Designing an antibody against a 2Fe-2S protein

The target is a protein from Pseudomonadota bacteria that contains a 2Fe-2S iron-sulfur cluster binding domain. The site centers on a loop rich in glycine and cysteine, flanked by helices bearing acidic side chains.

Target sequence: MPTLTFMLADGRRYQVTERVGRSVMDAALDHGVPGILGQCGGGCTCCTCHCYVDKRWADSFGQPHPDETEMLEYAFEPRTGSRLACQLRLTAVHEGLVIEVPARQA

Starting antibody Fv: VH: QVQLQQSGAELVRAGSSVKMSCKASGYTLPPVIYNWVKQRPGQGLEWIGYIRLKSGRASYNEKFKGKTTLTVDRSSSTAYMQLRSLTSEDAAVYFCARTLFGPLPTGNYYSISWGQGTTLTVSS VL: DIQMTQTTSSLSASLGDRVTISCRASQDISHGLNWYQQKPDGTVKLLIYYRNKLHSGVPSRFSGSGSGTDYSLTISNLEHEDIATYFCQQVYEPPFTFGGGTKLEIK

Here is the predicted structure of the unmutated complex.
């Protein structure tokens, strides 16, 4: 089960362990990490699970679907490394994954 | 205020096709997604799929992939659903439901509005 | 596909009562659950999204709760206008499946 670190904009850190096959959004919600909302439930119809993936893991999740790219246009301060956490499925290679949480969602 | 107007009831011969519409009035700025839902008499609700107004890209329930085609006309904010090779199993009420997402700082603007439904009857 | 189960297909209650309608998912859906009201005339409206968020214009006597696989809609102080069928829908993972519905009748 990979261990992830969520880095919040205010300097707080949350280290959580989540099983393979679950999403980064699931890990955040199940462990009470603030700032990842997922108001649409994870169906890629909102952008409230926006996060920044550390560049070490940028290629580990594959290319975003065009639907994810479309929704990211509406995210708060999108940048290189922006992804929707609900679209990021955990595998064994994600041990030590670092996720930066935006200062706010949309 | 968003209102959805669906096209009128249809009576269509088995084996043919039908195309129904869902037109939104008013507010058009944020991301807009149209869902389609089937309800047979005495049955629950089935999600058919959705289509994104901006890109025209559709996502389907696998059960309906061979049966349905979703399209949009972005200039009129109108979504369309075509059903092909109609059988008695396709006789139902079909709803569109528009998902509206707002980027407000308060984070409270996620809305779904339903159309009134289009009744499809299939004759032999 | 994620199966959504509403084990109570119909219930009957009195004006002013408090009722709870249950919805169970076949797997964890991480609060990705909406509740809808379908009136006898066929009209459908969103009541609750994201487990417990009240949609605009919905009376505060409606509330949602639950987590993981088990979710509930609670209606307090029942009124005649609450005569309807109530559906849950998971919005976590396509296909976005619905529960079978719970028909509410008021004596």
């Amino acid at each position: 089960m990979p261990t992830l670190t969520f880095m919040l904009a205010d300097g707080r850190r949350y280290q959580v362990t989540e099983r393979v096959g679950r999403s980064v959004m699931d890990a955040a919600l199940d462990h009470g990490v603030p700032g990842i909302l997922g108001q649409c439930g994870g169906g890629c119809t909102c952008c409230t699970c926006h996060c920044y993936v550390d560049k070490r893991w940028a290629d580990s999740f594959g290319q975003p679907h065009p639907d994810e790219t479309e929704m990211l246009e509406y995210a708060f301060e999108p940048r290189t490394g922006s992804r929707l956490a609900c679209q990021l499925r955990l595998t064994a290679v994600h041990e030590g994954l670092v996720i930066e949480v935006p200062a706010r969602q949309a | 205020q968003v209102q959805l107007q669906q096209s009128g009831a249809e009576l269509v011969r088995a084996g043919s096709s039908v195309k129904m519409s869902c037109k939104a009035s008013g507010y058009t700025l944020p991301p807009v997604i149209y869902n389609w839902v089937k309800q047979r008499p005495g049955q629950g609700l089935e999600w058919i799929g959705y289509i994104r107004l901006k890109s025209g890209r559709a996502s389907y329930n696998e059960k309906f992939k061979g049966k349905t085609t979703l399209t949009v006309d972005r200039s009129s904010s109108t979504a369309y659903m075509q059903l092909r090779s109609l059988t008695s199993e396709d006789a139902a009420v079909y709803f569109c439901a528009r998902t509206l997402f707002g980027p407000l700082p308060t984070g409270n603007y996620y809305s779904i509005s339903w159309g009134q439904g289009t009744t499809l009857t299939v004759s032999s | 596909d994620i199966q959504m189960t509403q084990t109570t297909s119909s219930l009957s209650a009195s004006l002013g009562d408090r009722v709870t309608i249950s919805c169970r998912a076949s797997q964890d859906i991480s609060h990705g659950l909406n509740w809808y009201q379908q009136k006898p005339d066929g009209t459908v409206k969103l009541l609750i999204y994201y487990r417990n968020k009240l949609h605009s214009g919905v009376p505060s006597r409606f509330s949602g709760s639950g987590s993981g696989t088990d979710y509930s809609l609670t209606i307090s102080n029942l009124e005649h206008e609450d005569i309807a069928t109530y559906f849950c829908q998971q919005v976590y993972e396509p296909p976005f499946t619905f529960g079978g519905g719970t028909k509410l009748e008021i004596k």

Every structure and binding outcome here comes from computational prediction, not measurement. The prefixes H: and L: mark the antibody's heavy and light chains, target residues have no prefix, and numbering is sequential along each chain. Each candidate is made from the best design so far, and its replacements carry forward only if it improves on that design.

What happens with H:F101->W and L:D28->R? The phenylalanine rests against C46, C47, T48 and A106, while the aspartate pairs with R22 near D30. Predicted affinity stays about level. The tryptophan lies against Q39, C40, T45 and C46, and the arginine pairs with D30 but sits near the positive R22. Both look like even trades.

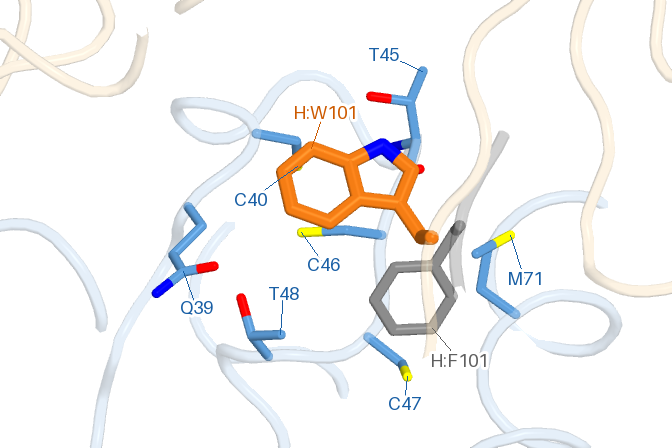
H:F101->W beside Q39, C40, T45 and C46, with the old side chain gray, the new one orange and target residues blue. Dashes in these pictures mark polar contacts in a single prediction; the text goes by what most predictions agree on, which may be fewer bonds.

How do H:S55->W and H:R57->V fare? The serine hydrogen-bonds to E70, and the arginine touches P66 and forms a salt bridge with D67. Computed binding goes down. Tryptophan leans on E70 without the hydrogen bond, and valine makes no lasting contact, suggesting that this acidic helix prefers polar partners at these positions.

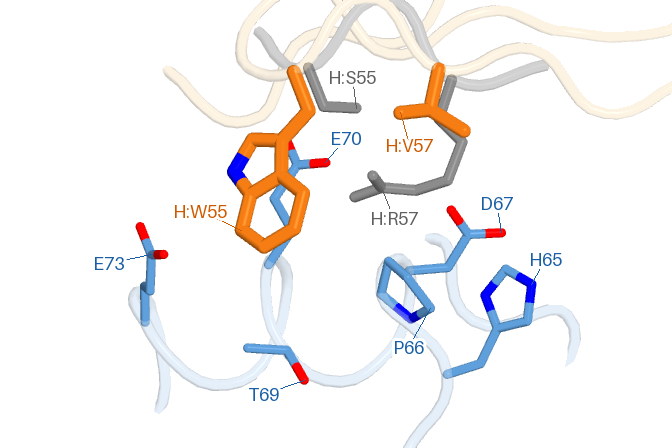
H:S55->W and H:R57->V with P66, D67 and E70.

What if H:R57->E reverses the charge facing D67, while H:P103->S changes a proline with no steady contact? This candidate is a poorer predicted binder. The serine hydrogen-bonds to the A106 backbone, but repulsion between the glutamate and D67 probably outweighs that.

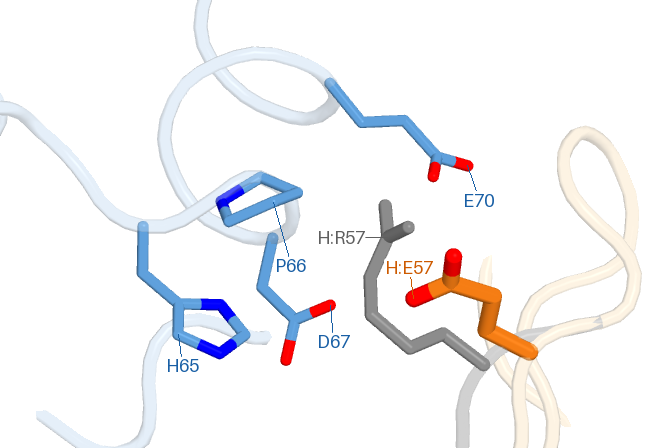
H:R57->E near P66, D67 and E70.

What about L:S30->L and L:V91->I? The serine hydrogen-bonds to D26, and the valine grazes the loop from C40 to G43. Predicted affinity falls. Isoleucine settles against C40 and G41, while leucine touches D26 but cannot hydrogen-bond to it. Covering a charge with a greasy side chain may be the cost.

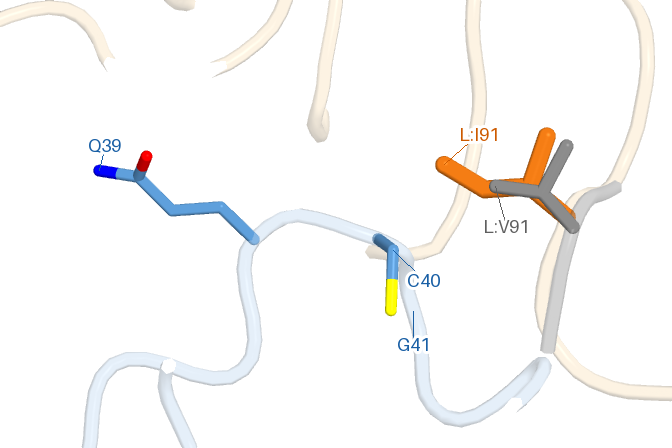
L:V91->I beside Q39, C40 and G41.

Do H:T28->S and L:I29->V matter, when neither original residue holds a target contact? Computed binding is essentially unchanged. The slightly smaller side chains also stay clear of the target, which likely explains it.

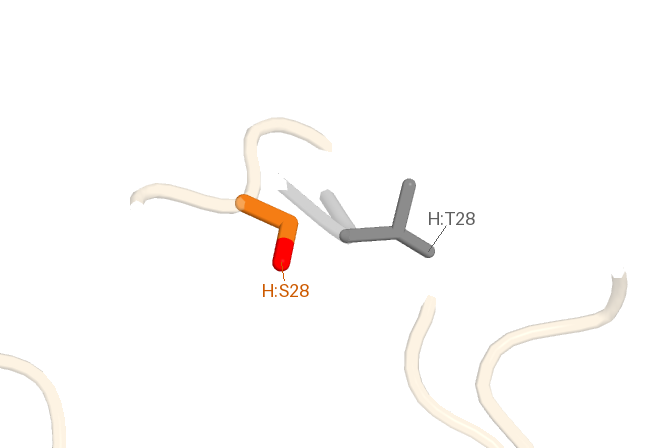
H:T28->S, with no target residue close enough to draw.

What comes of H:S55->N and L:E93->Q, at the partners of E70 and R89 respectively? The result is a poorer predicted binder. Asparagine keeps the hydrogen bond to E70, but neutral glutamine only brushes R89. The lost salt bridge is a plausible cause, though the asparagine may contribute.

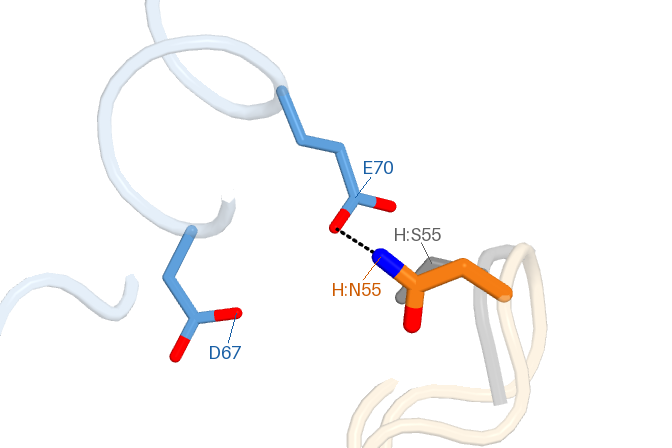
H:S55->N near D67 and E70.

How does the design respond to H:K54->H and H:R57->V, which replace the salt bridge partners of E73 and D67? Predicted affinity falls sharply. No reliable bound arrangement emerges, so the new contacts are unknown. Removing so much positive charge opposite an acidic helix is a reasonable guess at the cause.

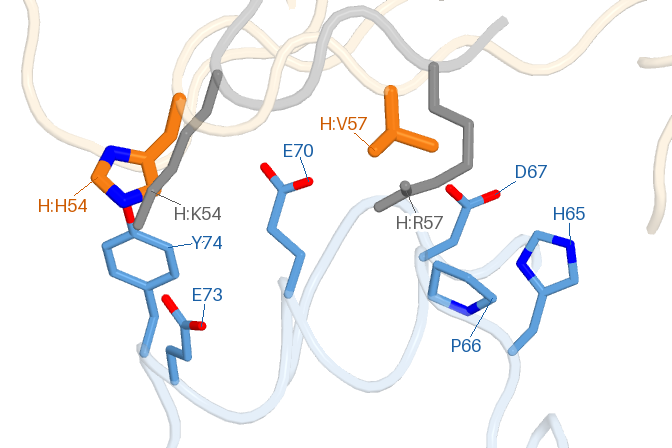
H:K54->H and H:R57->V with D67, E70 and E73.

What do H:L104->F and L:S30->Y do? The leucine has no stable contact, and the serine hydrogen-bonds to D26. Computed binding goes down. Phenylalanine stays off the target, while tyrosine spreads over R22, D26 and D30 and hydrogen-bonds to R22. That may not repay the loss of the D26 hydrogen bond and of the salt bridge between L:D28 and R22.

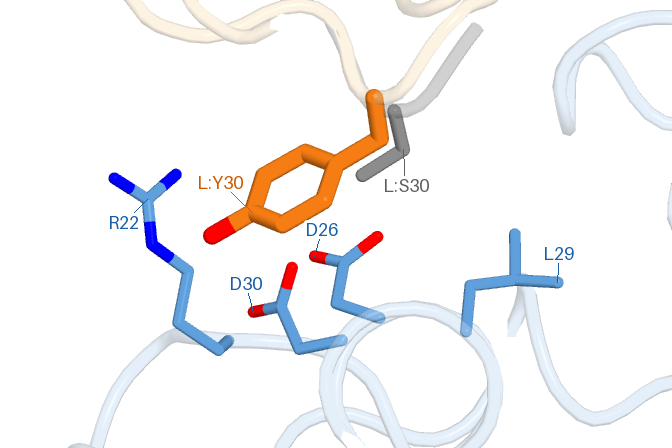
L:S30->Y among R22, D26 and D30.

Where do H:R57->T and L:Y49->D lead? The arginine pairs with D67, and the framework tyrosine lightly touches Q39. This is a far poorer predicted binder. Threonine scarcely reaches D67, and aspartate finds no steady partner. The missing salt bridge probably matters again, but the contacts do not explain the size of the drop.

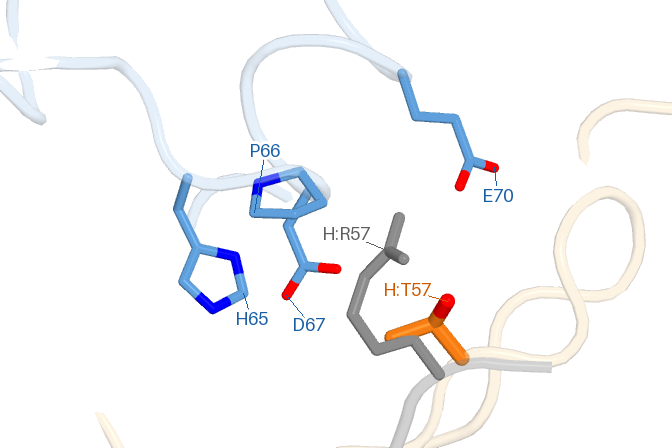
H:R57->T beside P66, D67 and E70.

What is the effect of H:P105->I and H:G107->W, at heavy-chain CDR3 positions without lasting contacts? Predicted affinity holds roughly steady. Neither larger side chain engages the target, so the added bulk seems simply to be tolerated.

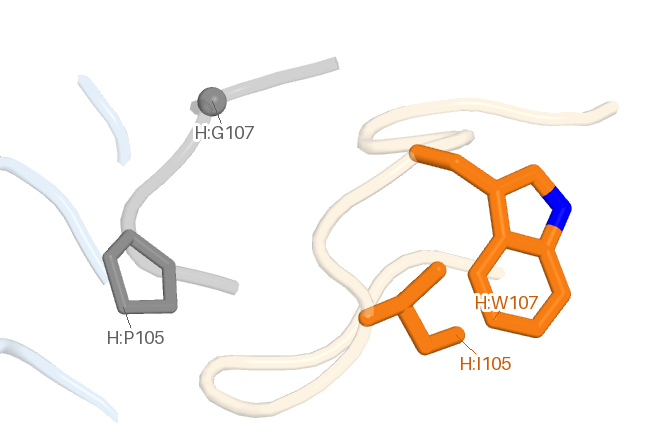
H:P105->I and H:G107->W, with the old binder overlaid on the new pose and no target residue near enough to draw.

And H:S55->N, at the partner of E70, together with H:P105->L, at a proline off the interface? Computed binding goes down. Leucine makes no steady contact, and this time asparagine hardly meets E70. That points tentatively to serine being the better fit for this hydrogen bond.

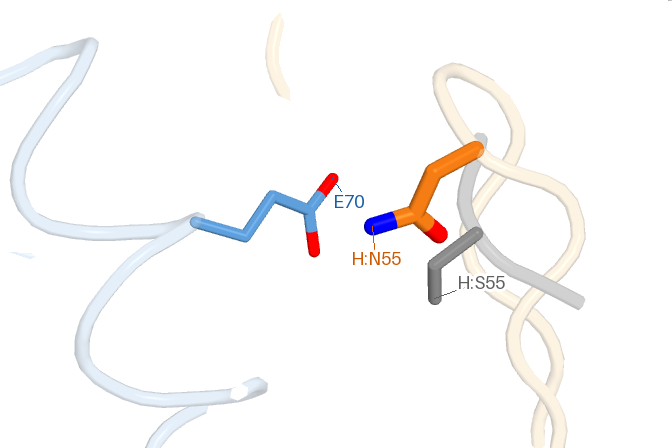
H:S55->N with E70.

What follows from H:R57->F and L:Y92->G? The arginine engages P66 and D67, while the tyrosine lies against D26 and hydrogen-bonds to it. The candidate is a poorer predicted binder. Phenylalanine only skims D67, and glycine gives up D26 while forming a backbone hydrogen bond with G43. Either loss could be responsible.

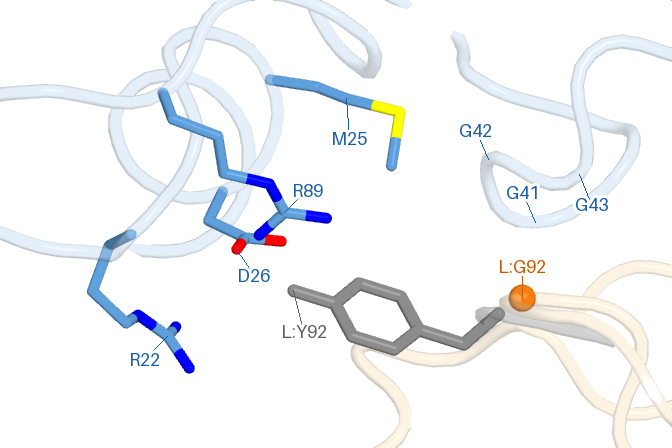
L:Y92->G near D26, G43 and R89.

How about L:D28->S and L:Y92->P, replacing partners of R22 and D26? Computed binding stays about the same. Serine has no lasting contact, and proline rests on G42. The old contacts appear dispensable or compensated, which makes the loss of H:R57 the likelier problem in the previous candidate.

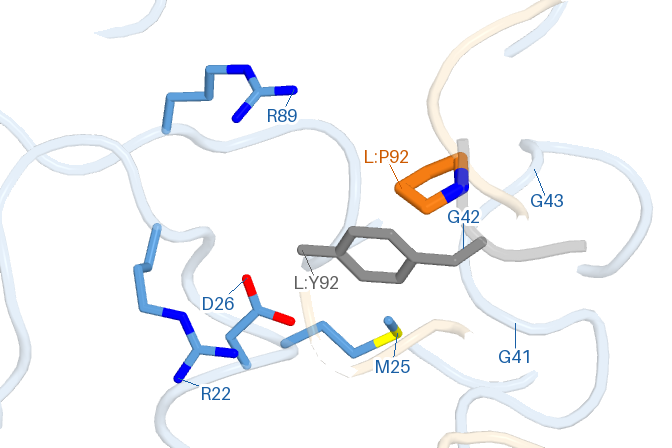
L:Y92->P near D26, G42 and R89.

What happens with L:G32->N and L:V91->S? The glycine just reaches G41, and the valine grazes C40 through G43. Predicted affinity rises, and this becomes the best design so far. Asparagine hydrogen-bonds to D26, and serine sits against G41 and hydrogen-bonds to its backbone. Glycine leaves backbone accessible, which plausibly suits a small polar partner. The pose also shifts: H:Y50 gains T45 and D67, H:R52 pairs with E70, and L:D28 leaves R22. Neither replacement can be credited alone.

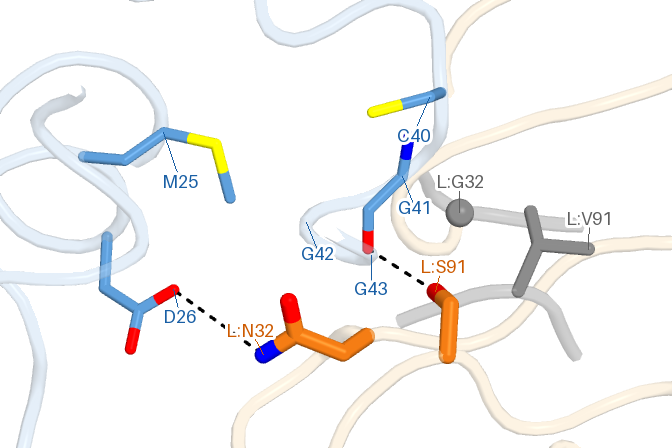
L:G32->N and L:V91->S with D26, C40, G41 and G43.

From this pose, what do L:Y49->F and L:Y92->R bring? The first tyrosine now lies against G38 and Q39, and the second touches and hydrogen-bonds to R89. The candidate is a better predicted binder, so both replacements carry forward. Phenylalanine keeps the same contacts. Arginine forms a salt bridge with D26 and a hydrogen bond to the G21 backbone, which may outweigh lying against the positive R89, although its effect is not isolated.

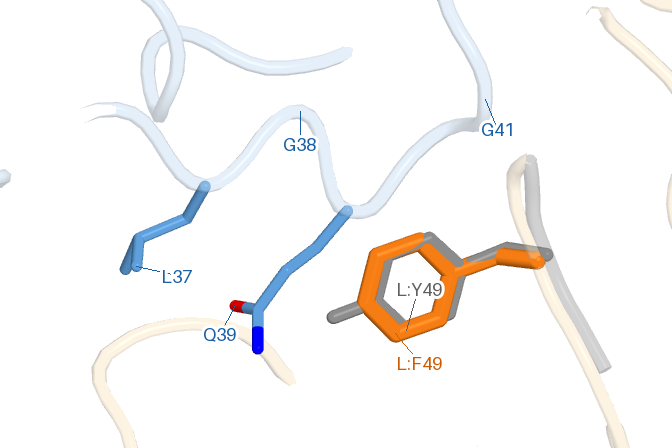
L:Y49->F beside L37, G38 and Q39.

What about H:Y50->R with L:Y50->W? The heavy-chain tyrosine touches T45 and hydrogen-bonds to D67. The light-chain one covers M25, D26, L29 and D30 and hydrogen-bonds to R22, D26 and D30. Computed binding goes down steeply. Arginine keeps T45 but bonds to the G43 backbone instead of D67, tryptophan touches only L29, and L:S91 no longer sits snugly against G41. The pair seems to loosen the hold on both helices.

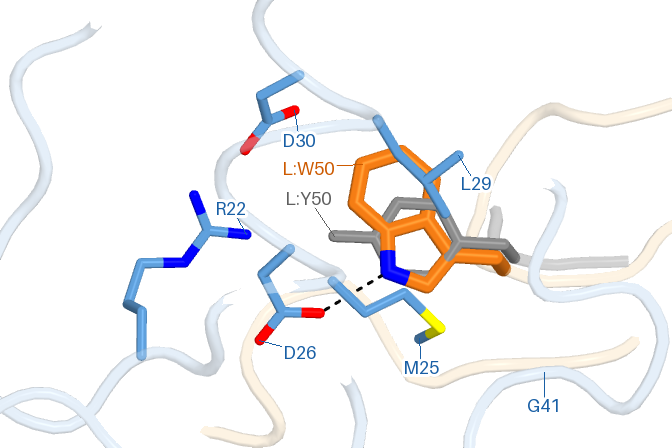
L:Y50->W with M25, D26, L29 and D30.

How do H:Y109->L and L:Y50->E fare? The first tyrosine rests on Q105 and A106, and the second covers the helix bearing D26 and D30. Predicted affinity falls a long way. Leucine keeps the old contacts and adds T48, but glutamate leaves the helix for Q39. Losing the ring and bringing a negative charge toward those aspartates is the likely trouble.

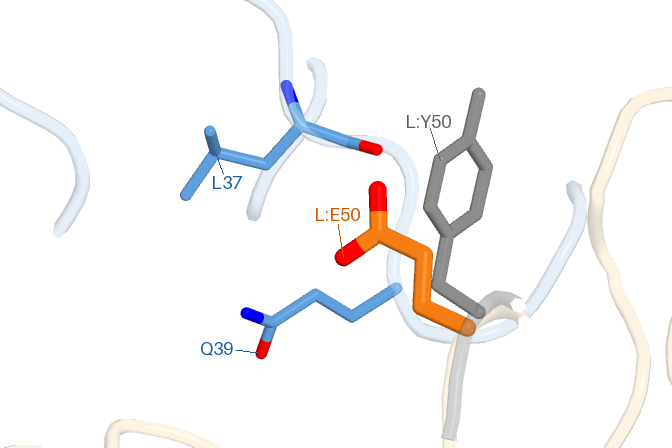
L:Y50->E near L37 and Q39, with the old binder overlaid on the new pose.

What if L:Y50->W is paired with H:R52->F? The tyrosine covers that same helix, and the arginine forms salt bridges with D67 and E70. Computed binding goes up, and both replacements are kept. Phenylalanine lies against D67, E70 and M71. Tryptophan now spans M25, D26, L29 and D30 and hydrogen-bonds to D26, while L:R51 gains a salt bridge with D30. Aromatic packing may work here because H:R57 still supplies charge to D67 and E70. The result also suggests that the earlier tryptophan candidate suffers mainly from H:Y50->R.

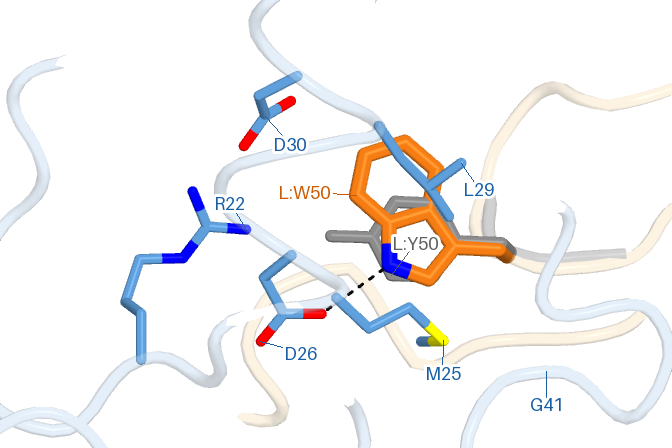
L:Y50->W beside R22, M25, D26, L29 and D30.

That candidate is the best overall, a far better predicted binder than the start, with a confidently modelled interface. It carries H:R52->F, L:G32->N, L:Y49->F, L:Y50->W, L:V91->S and L:Y92->R.

Final sequence: VH: QVQLQQSGAELVRAGSSVKMSCKASGYTLPPVIYNWVKQRPGQGLEWIGYIFLKSGRASYNEKFKGKTTLTVDRSSSTAYMQLRSLTSEDAAVYFCARTLFGPLPTGNYYSISWGQGTTLTVSS VL: DIQMTQTTSSLSASLGDRVTISCRASQDISHNLNWYQQKPDGTVKLLIFWRNKLHSGVPSRFSGSGSGTDYSLTISNLEHEDIATYFCQQSREPPFTFGGGTKLEIK

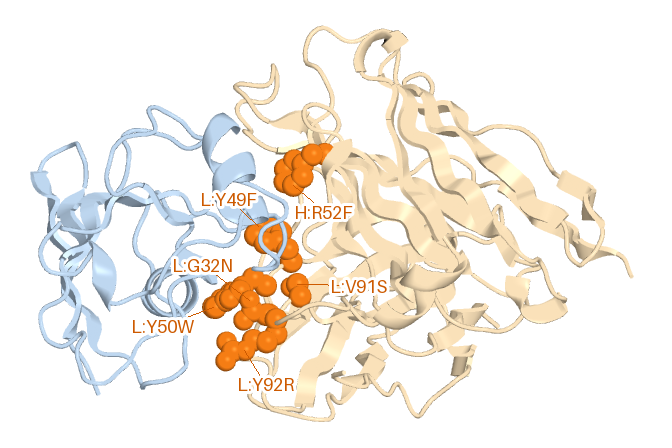
The final complex, with the target pale blue, the binder pale orange and side chains that differ from the start as orange spheres.

Along the helix from P66 to Y74, the predictions favor positive side chains at H:K54 and H:R57, a small hydrogen-bonding one at H:S55, and aromatic rings at H:Y50 and H:F52. On the helix from M25 to D30, they favor a broad ring at L:W50, hydrogen bonds to D26 from L:S30 and L:N32, and positive charges at L:R51 and L:R92. The central loop takes a small polar residue at L:S91 for its backbone, with L:F49, L:F96, H:F101 and H:Y110 providing aromatic packing.

Because the replacements come in pairs, lessons about single positions remain inferences. Still, predicted affinity falls in every candidate that replaces H:R57, H:S55 or L:S30. The predictions also argue against negative charge facing the acidic helices and against arginine in place of H:Y50, and they show no reward for bulk that never reaches the target.